The target was a peptidoglycan recognition protein family domain-containing protein from Corynebacterium.

Target sequence: MTWPPEYGAPACLTVHHTFIPSGKEPEYQHDWAAAVRGIYHFHSSSDNGGRGWGDIGYHLLIDPEGTVYQGRTTGAPGRAVFDPAAGSTGPRVVTAGHVYKANTGNIGVCLIGDFTSEPPTRAALDSLVTVLGVLCRELGLDPLGHVRYTNPASSVDLVQPTISGHHDWEPISEKPIECPGDRLWRRLPEVRESVAEILETEL

Starting minibinder sequence: MSRLQRKVIEAIAEAFGISIEEAEEQVKEFLKESFGVDPDDPEDSRQFSIYLLLLYLFMRRNPKYKNLTLEEFMKAFREERKLF

In silico complex, binder last:
């Protein structure tokens, strides 16, 4: 693997979409595990114009049926998101590749779908809320809050919602960001409230 | 185990019609053997929570596996979702 793991203190969570229509018949035809492997191949390999990163750029992915997949590895097979050697000094999260200049400490959760034109499924939203709730619980993050995000390596310093959409990072981008699609991005206030509720009542 | 971890184990036990104690034992052993996640190591608690969540959501979103034993279900989870 050409992308050795690096770690940072957890800061925030960012929601993406894959820009693959969930109800259309793309090359994956509702085999969502194959769709995840296709994304992995595109990010990890240089073949056919791929990114050549050696891994997938998201920490977790959610398909339209609500199934959740591990993405970015910690370099130890079968371990997700968290530094296996973090010990008692606090949690560390593996650095992925999903927000330009803001990958350190930023956990990327990507829904399969194109949410510029279609809404996310109820199943995917329910899984998203559960995933974000568990991450907030395990990392002590406030789903209704904001964080001052800093990354000295890229000189980034700005305030962002704890649970952001990729679009919320547009101020530090060189290009417009439509991800995670308006139909998902506009649901994020509701998602934040739902996460806060399950943290109070279920988690 | 945390409150989250306990609630997930209880849901798994209910789904497969076995005792909470049996579900806990089987799930802990499976995750330790398959992914090296030791729930009795405080440094692995977050990993345990993540893999419990992945397993639980796999169960809830894939009803075709509900007719299996818990052991068979967990093996299907490992095989169909091979990690990188």
């Amino acid at each position: 693997m050409t992308w050795p793991p690096e770690y940072g203190a957890p800061a925030c969570l960012t929601v993406h979409h894959t820009f693959i229509p969930s109800g259309k018949e793309p090359e994956y035809q509702h085999d969502w595990a194959a769709a995840v492997r296709g994304i992995y191949h595109f990010h990890s390999s240089s073949d056919n114009g791929g990114r050549g990163w050696g891994d997938i750029g998201y920490h977790l992915l959610i398909d339209p049926e609500g199934t959740v997949y591990q993405g970015r590895t910690t370099g130890a097979p079968g371990r997700a998101v968290f530094d296996p050697a973090a010990g008692s000094t606090g949690p560390r999260v593996v650095t992925a590749g999903h927000v330009y200049k803001a990958n350190t400490g930023n956990i990327g959760v990507c829904l399969i779908g194109d949410f510029t034109s279609e809404p996310p499924t109820r199943a995917a939203l329910d899984s998203l809320v559960t995933v974000l709730g568990v991450l907030c619980r395990e990392l002590g993050l406030d789903p209704l809050g904001h964080v001052r995000y800093t990354n000295p390596a890229s000189s980034v310093d700005l305030v962002q919602p704890t649970i952001s959409g990729h679009h919320d990072w547009e101020p530090i981008s060189e290009k417009p960001i439509e991800c995670p699609g308006d139909r998902l991005w506009r649901r994020l206030p509701e998602v934040r409230e739902s996460v806060a509720e399950i943290l109070e009542t279920e988690l | 185990m945390s409150r989250l971890q306990r609630k997930v184990i209880e849901a798994i036990a209910e789904a497969f019609g076995i005792s909470i104690e049996e579900a806990e034992e089987q799930v802990k052993e499976f995750l330790k053997e398959s992914f090296g996640v030791d729930p009795d190591d405080p440094e692995d608690s977050r990993q345990f929570s993540i893999y419990l969540l992945l397993l639980y959501l796999f169960m809830r979103r894939n009803p075709k596996y509900k007719n299996l034993t818990l052991e068979e279900f967990m093996k299907a989870f490992r095989e169909e979702r091979k990690l990188f």

All structures and binding outcomes described here were computed rather than measured.

## Trial 1: Positions 2 and 53

The starting binder, the first template, received Ser2Asn and Leu53Ala. Ser2 had no steady contact, while Leu53, in the third helix, rested on the target's Val131 and Val134.

Predicted engagement of the target persisted almost unchanged, and the template was kept. Ala53 only grazed Val134, but Asn2 hydrogen-bonded to the target's Glu138, perhaps offsetting the lost hydrophobic contact.

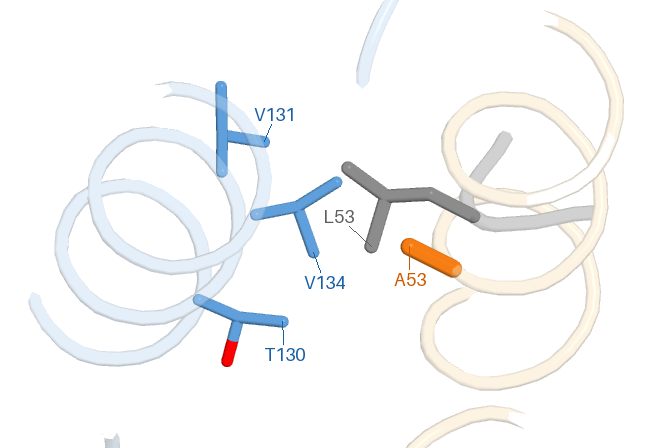
Leu53Ala beside Thr130, Val131 and Val134, with the old side chain gray, the new one orange and target residues blue. Only one of the repeated predictions is pictured each time, with dashes for its possible hydrogen bonds; only those that persist from model to model count as bonds in the text.

## Trial 2: Positions 51, 80 and 83

Tyr51Met, Glu80Asp and Leu83Phe came together. Tyr51 lay against the target's Gly78 and Arg79, hydrogen-bonding to their backbone and to Gln70. Leu83 also touched Gln70, and Glu80 had no stable partner.

The model left the interface about as strong, so the template stayed. Met51 retained only the Gly78 contact, Asp80 remained unengaged, and Phe83 met the target's Arg37 and Tyr69. Either the tyrosine's hydrogen bonds were dispensable or new packing compensated for them.

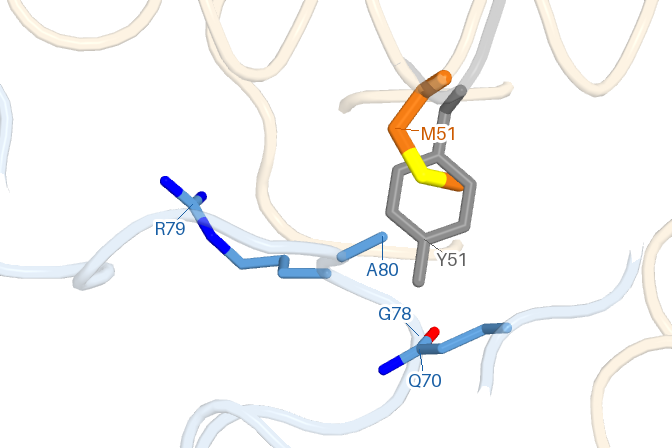
Tyr51Met near the target's Gln70, Gly78 and Arg79.

## Trial 3: Positions 35, 46 and 83

The swaps were Phe35Leu, Arg46Leu and Leu83Glu. Phe35 touched the target's Gly78, and Leu83 its Gln70. Arg46 lay across the target's Phe82, Pro91 and Glu138, hydrogen-bonding to the backbone of the last.

Relative to the template, the variant was predicted to bind worse and was dropped. Both new leucines preserved the packing, but Leu46 could not supply the hydrogen bond. Glu83 found no steady partner, and the binder's Phe84 left the target's Tyr40. Any of these losses could have mattered.

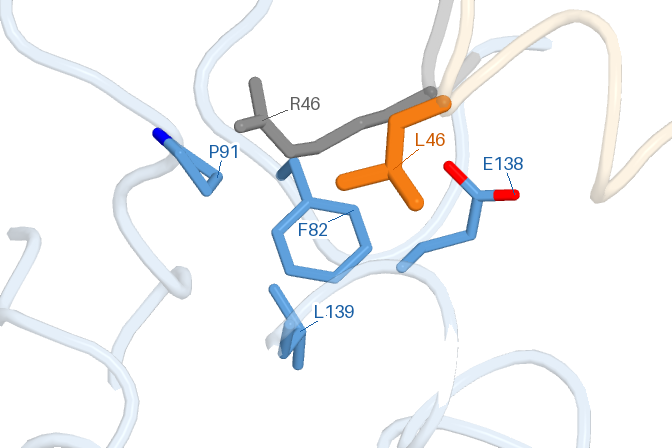
Arg46Leu beside the target's Phe82, Pro91 and Glu138.

## Trial 4: Positions 7 and 61

Lys7Phe was paired with Arg61His. Lys7 hydrogen-bonded to the backbone of the target's Glu202. Arg61, in the third helix, ran along the target's Glu65, Gly66 and Thr67 and hydrogen-bonded to Ser127.

The variant kept roughly the same predicted affinity and was not adopted. Phe7 merely brushed Glu202. His61 held the Ser127 bond and nestled against the target's Gly66 and Ala123, while the binder's Arg60 gained a salt bridge to the target's Asp126. Gains here may have balanced the loss at position 7.

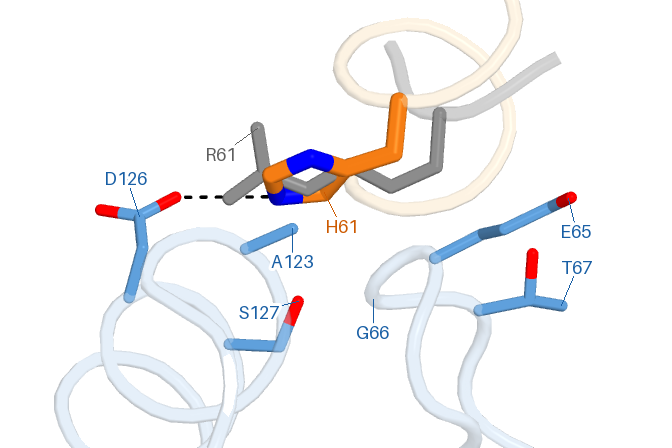
Arg61His among the target's Glu65, Gly66, Ala123 and Ser127.

## Trial 5: Positions 7, 43 and 83

Lys7Pro, Glu43Asn and Leu83Ala replaced residues that contacted the target's Glu202, Gly87 and Gln70, respectively.

Modelled engagement waned, and the template stood. The variant could not be placed reliably, so its contacts were unknown. Proline lacks the backbone hydrogen donor that a helix needs and may have disturbed the first helix, though the other swaps could have contributed.

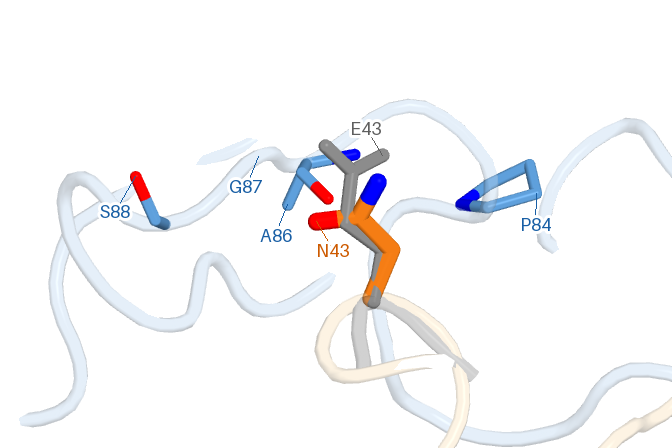
Glu43Asn near the target's Pro84, Ala86 and Gly87.

## Trial 6: Positions 54 and 61

Leu54Ala accompanied Arg61Gln. Leu54 sat on the target's Val68, and Arg61 spanned its Glu65 to Thr67 while bonding to Ser127.

The model indicated a weaker interface, and the pair was discarded. No trustworthy arrangement emerged. Alanine may have left a gap over Val68, or glutamine may have filled its site less well than arginine or histidine.

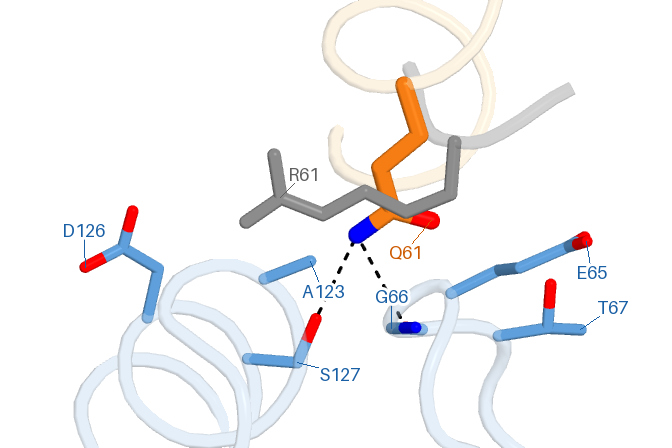
Arg61Gln near the target's Glu65, Gly66, Thr67 and Ser127.

## Trial 7: Positions 47 and 49

Gln47Arg and Ser49Asp both altered the third helix. Gln47 leaned on the target's Arg79 and hydrogen-bonded to the backbone of Ala80 and Phe82. Ser49 touched and hydrogen-bonded to the target's Glu138.

This variant was expected to bind far worse than the template, which remained. Its position on the target was uncertain, but charge repulsion was a plausible cause: Arg47 would have faced the positive Arg79, and Asp49 the negative Glu138.

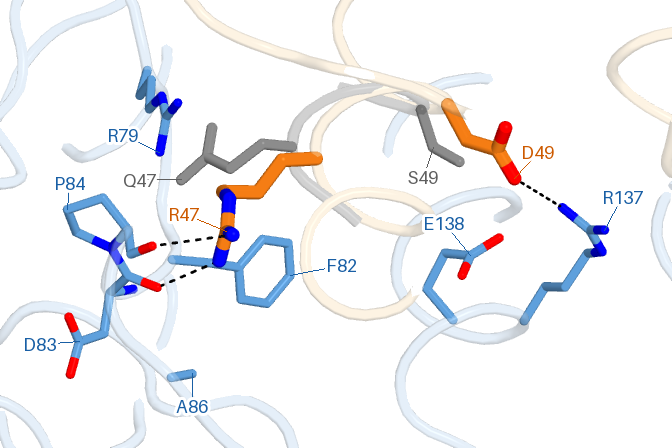
Gln47Arg and Ser49Asp near the target's Arg79, Phe82 and Glu138.

## Trial 8: Positions 3 and 35

Arg3Lys was combined with Phe35His. Arg3 skimmed the target's Thr201 and Leu203, while Phe35, in the second helix, covered its Gly78.

The binder kept about the same computed affinity, leaving the template in place. Lys3 made no lasting contact. His35 stayed on Gly78 and added a hydrogen bond to its backbone, suggesting that this site accepted a polar ring as readily as a nonpolar one.

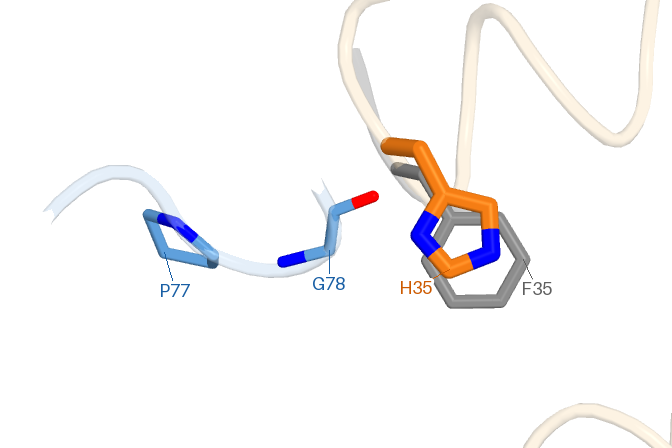
Phe35His beside the target's Pro77 and Gly78.

## Trial 9: Positions 46 and 83

Arg46Trp and Leu83Tyr introduced aromatic side chains. Arg46 had contacted the target's Phe82, Pro91 and Glu138, and Leu83 its Gln70.

Predicted engagement fell sharply, and the variant was rejected. The model found no convincing complex. Like leucine earlier, tryptophan may have forfeited the bond to Glu138, and its rigid bulk may also have crowded the site. Both trials changed position 83 too, however, so the blame remained uncertain.

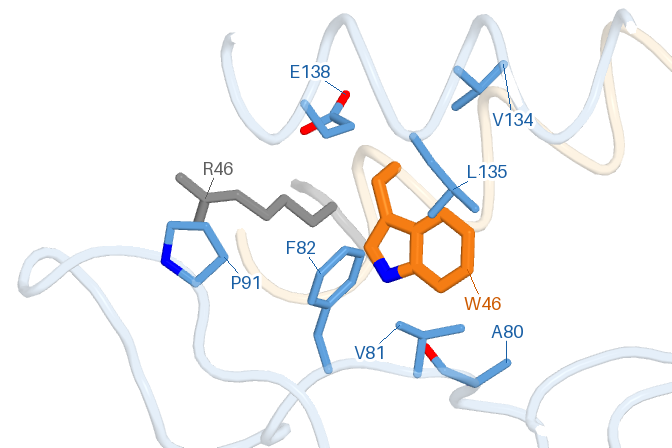
Arg46Trp amid the target's Phe82, Pro91 and Glu138.

## Trial 10: Positions 36 and 47

The swaps were Gly36Gln and Gln47Leu. Gly36, in a loop, hydrogen-bonded through its backbone to the target's Arg79. Gln47 touched the same arginine and bonded to the backbone of the target's Ala80 and Phe82.

The modelled interface was about as strong, and the template was retained. Gln36 kept the backbone bond and reached the target's Pro77. Leu47 traded its hydrogen bonds for packing against the target's Arg79, Phe82 and Pro84, which suggested that glutamine was not essential there.

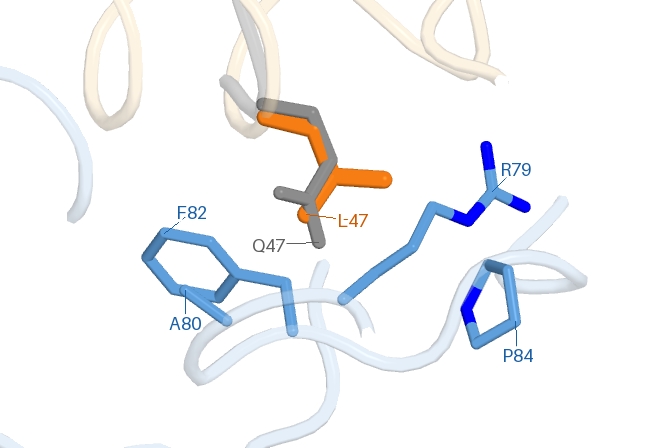
Gln47Leu against the target's Arg79, Phe82 and Pro84.

## Trial 11: Positions 43 and 84

Glu43Lys came with Phe84Asp. Glu43 adjoined the target's Gly87, and Phe84, the binder's terminal residue, rested on the target's Tyr40.

The variant was predicted to bind worse than the template and was set aside. Its contacts could not be assigned with confidence. Aspartate was presumably a poor substitute for an aromatic ring against Tyr40, though losing Glu43, as in trial 5, may also have hurt.

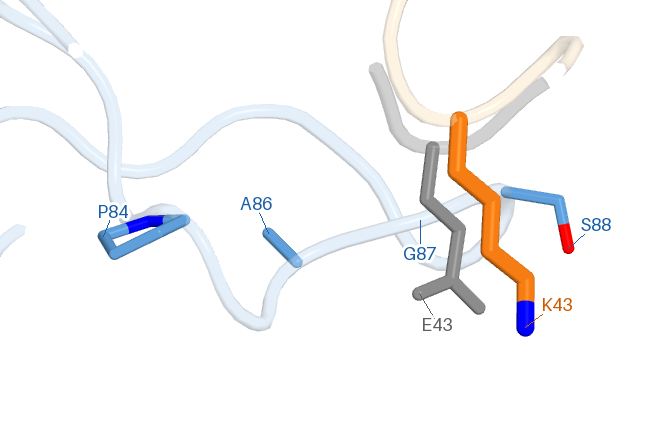
Glu43Lys near the target's Pro84, Ala86 and Gly87.

## Trial 12: Positions 54 and 58

Leu54Ile and Phe58His lay a helical turn apart. Leu54 contacted the target's Val68, and Phe58 just reached its Thr67.

Predicted affinity was essentially preserved, and the template did not change. Ile54 still covered Val68, and His58 settled against Thr67. Together with trial 6, this hinted that position 54 needed hydrophobic bulk more than an exact shape.

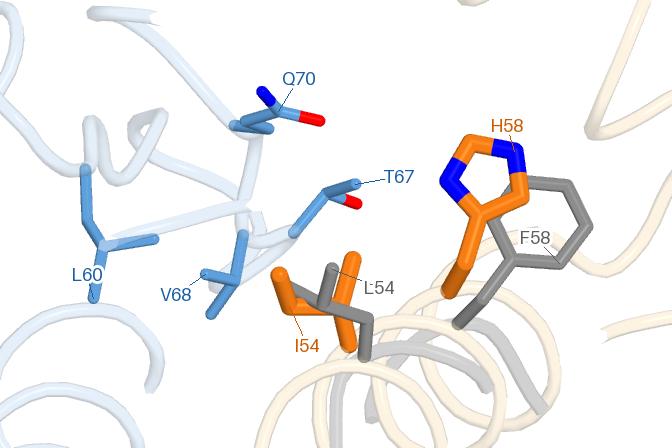
Leu54Ile and Phe58His beside the target's Thr67 and Val68.

## Trial 13: Positions 35, 53 and 57

Phe35Glu, Leu53Phe and Leu57Lys were made together. Phe35 touched the target's Gly78, Leu53 its Val131 and Val134, and Leu57 its Val68.

Computed engagement dropped steeply, and none was kept. No dependable binding geometry was found. Lysine may have buried a charge against Val68, phenylalanine may have overfilled a site that tolerated alanine, and glutamate may have suited Gly78 less than the neutral residues had.

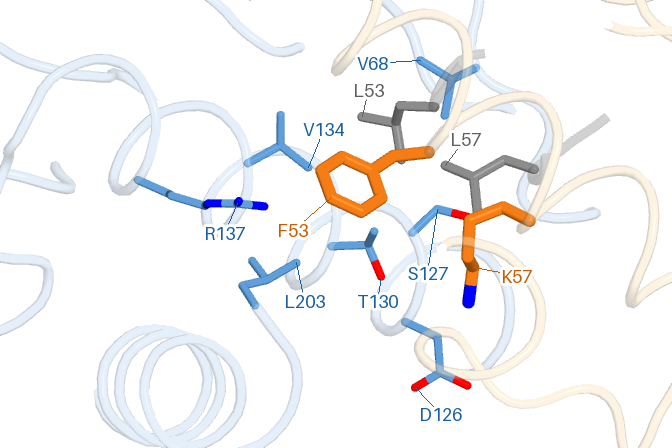
Leu53Phe and Leu57Lys near the target's Val68, Thr130 and Val134.

## Trial 14: Positions 3 and 61

Arg3Lys and Arg61His, previously tried with other partners, were combined. Arg3 had only grazed the target's Thr201 and Leu203, while Arg61 contacted its Glu65, Gly66, Thr67 and Ser127.

The model predicted a stronger interface, and this variant became the template. Lys3 brushed the target's Arg137. His61 fitted against the target's Glu65, Gly66 and Ala123, hydrogen-bonding to Ser127 and the Glu65 backbone. As in trial 4, the binder's Arg60 paired with the target's Asp126, Leu53 reached Thr130 and Leu57 reached Ser127. The compact histidine may have let the helix seat more closely, although neither swap was tested alone.

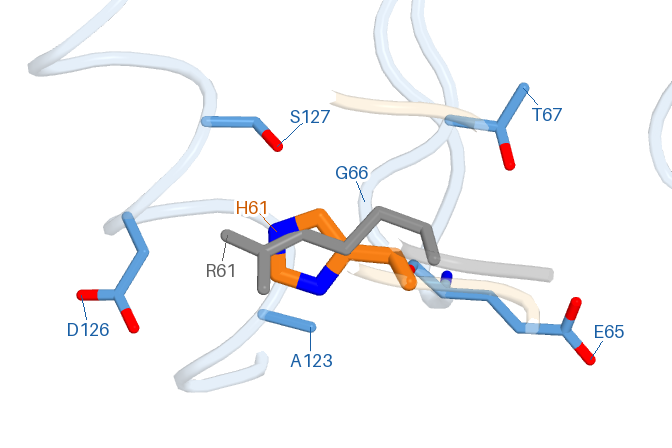
Arg61His among the target's Glu65, Gly66, Ala123 and Ser127.

## Trial 15: Positions 35 and 37

The new template received Phe35Ile and Val37Tyr. Phe35 lay on the target's Gly78, and the binder's loop residue Val37 lightly touched the target's Gly78 and Arg79.

The variant was expected to bind about the same and was not carried forward. Ile35 contacted both target residues and formed a backbone hydrogen bond to Arg79. Tyr37 scarcely met Arg79, so its extra bulk apparently added little.

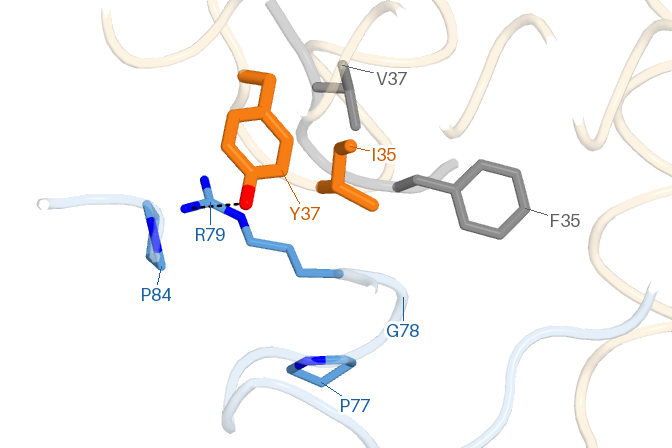
Phe35Ile and Val37Tyr near the target's Gly78 and Arg79.

## Trial 16: Positions 7 and 83

Lys7Ile was paired with Leu83Phe. In this template Lys7 still bonded to the backbone of the target's Glu202, and Leu83 rested on the target's Val36.

The variant lost predicted affinity, and the template held. Ile7 hardly touched Glu202, and Phe83 shifted to the target's Arg37. Losing the lysine's bond may have cost something, but that loss and Phe83 had each appeared in neutral trials, so the contacts did not fully explain the decline.

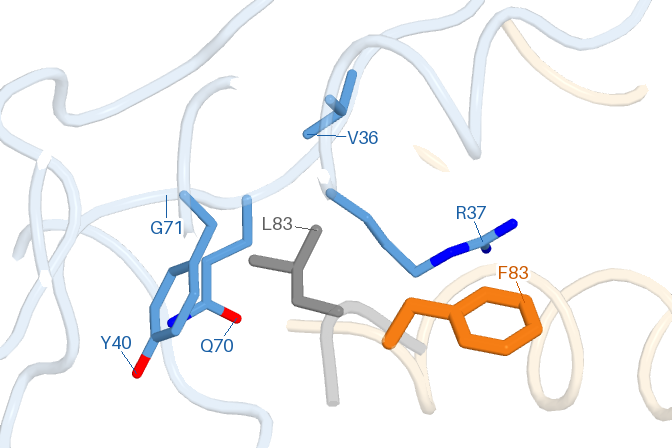
Leu83Phe near the target's Val36, Arg37 and Tyr40.

## Trial 17: Positions 37, 47 and 50

Val37Ile, Gln47Asp and Ile50Leu all faced one target loop. The binder's Val37 grazed the target's Gly78 and Arg79. Gln47 touched the target's Arg79 and Ala80, bonding to the backbone of Ala80 and Phe82, while Ile50 lay on Phe82.

Predicted engagement intensified greatly, and the variant became the template. Asp47 formed a salt bridge with Arg79 and touched Phe82, Ile37 pressed against Arg79, and Leu50 covered the target's Val81 as well as Phe82. The binder's Phe35 and Tyr51 left Gly78, gaining hydrogen bonds to Arg79 and Ala80, respectively. Charge pairing was an attractive explanation, consistent with trial 7, but its effect could not be separated from the added packing.

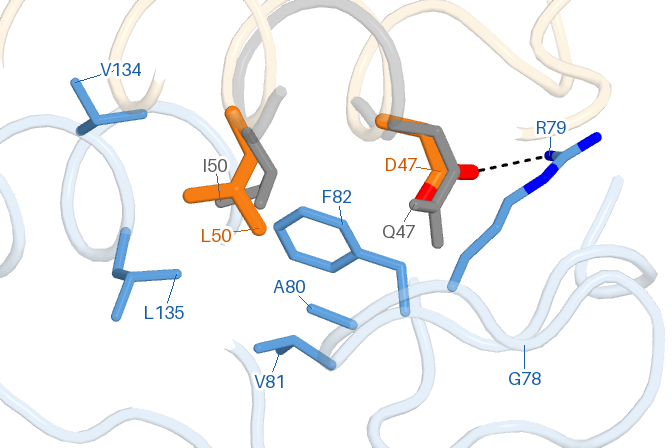
Gln47Asp and Ile50Leu against the target's Arg79, Val81 and Phe82.

## Trial 18: Positions 80 and 81

Glu80Leu and Arg81Tyr altered the fourth helix. Glu80 made only glancing contact with the target's Ala33, Arg37 and Tyr69. Arg81 leaned on Tyr69 and hydrogen-bonded to the backbone of the target's Val68.

The modelled interface strengthened, and both swaps were kept. Leu80 settled onto Tyr69, while Tyr81 preserved the Val68 bond and lay against the target's Tyr69 and Gln70. Elsewhere, the binder's Lys7 formed a salt bridge with the target's Glu202. Replacing two charges with more hydrophobic side chains probably suited the aromatic Tyr69.

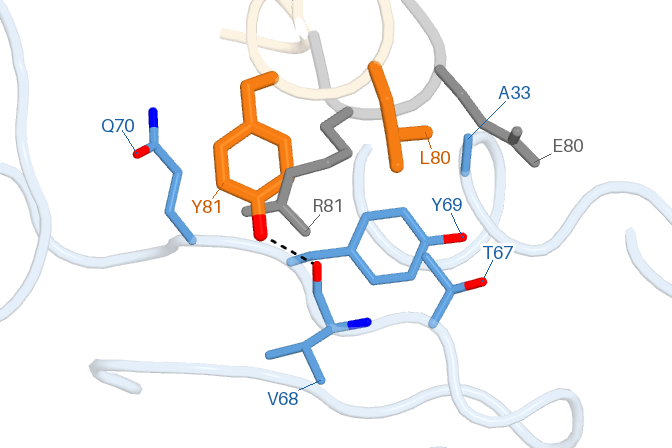
Arg81Tyr and Glu80Leu beside the target's Val68, Tyr69 and Gln70.

## What the predictions favored

The best design, predicted to bind far better than the start, carried Arg3Lys, Val37Ile, Gln47Asp, Ile50Leu, Arg61His, Glu80Leu and Arg81Tyr.

Final sequence: MSKLQRKVIEAIAEAFGISIEEAEEQVKEFLKESFGIDPDDPEDSRDFSLYLLLLYLFMRHNPKYKNLTLEEFMKAFRELYKLF

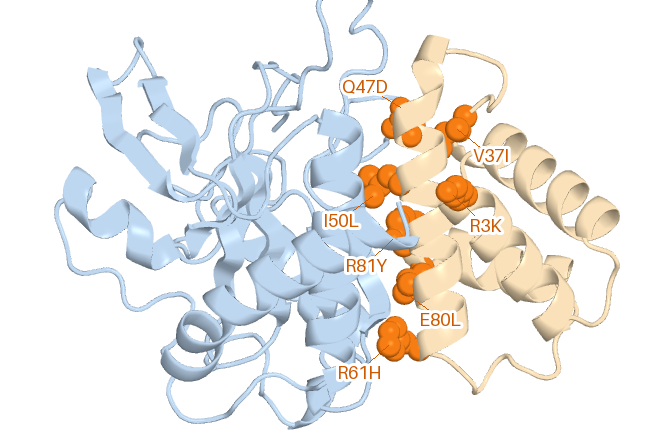
The final complex, with the target pale blue, the binder pale orange and side chains that differ from the start as orange spheres.

The binder's third helix carried most of the interface. The predictions favored acids at binder positions 44 and 47 to pair with the target's Arg79, and Ile37 to flank it. They favored aliphatic side chains at 50, 53, 54 and 57, covering the target's Val81, Phe82, Val131, Val134 and Val68. Hydrogen bonds came from the binder's Arg46 and Ser49 to the target's Glu138, and from His61 to Ser127. Toward the binder's end, Leu80 and Tyr81 suited the target's Tyr69, and Phe84 its Tyr40.

Because swaps always came in groups, the warnings were provisional. The predictions disfavored like charges facing the target's Arg79 or Glu138, charges at binder positions 57 and 84, alanine at 54, phenylalanine at 53, proline in the first helix, and replacement of the binder's Glu43 or Arg46.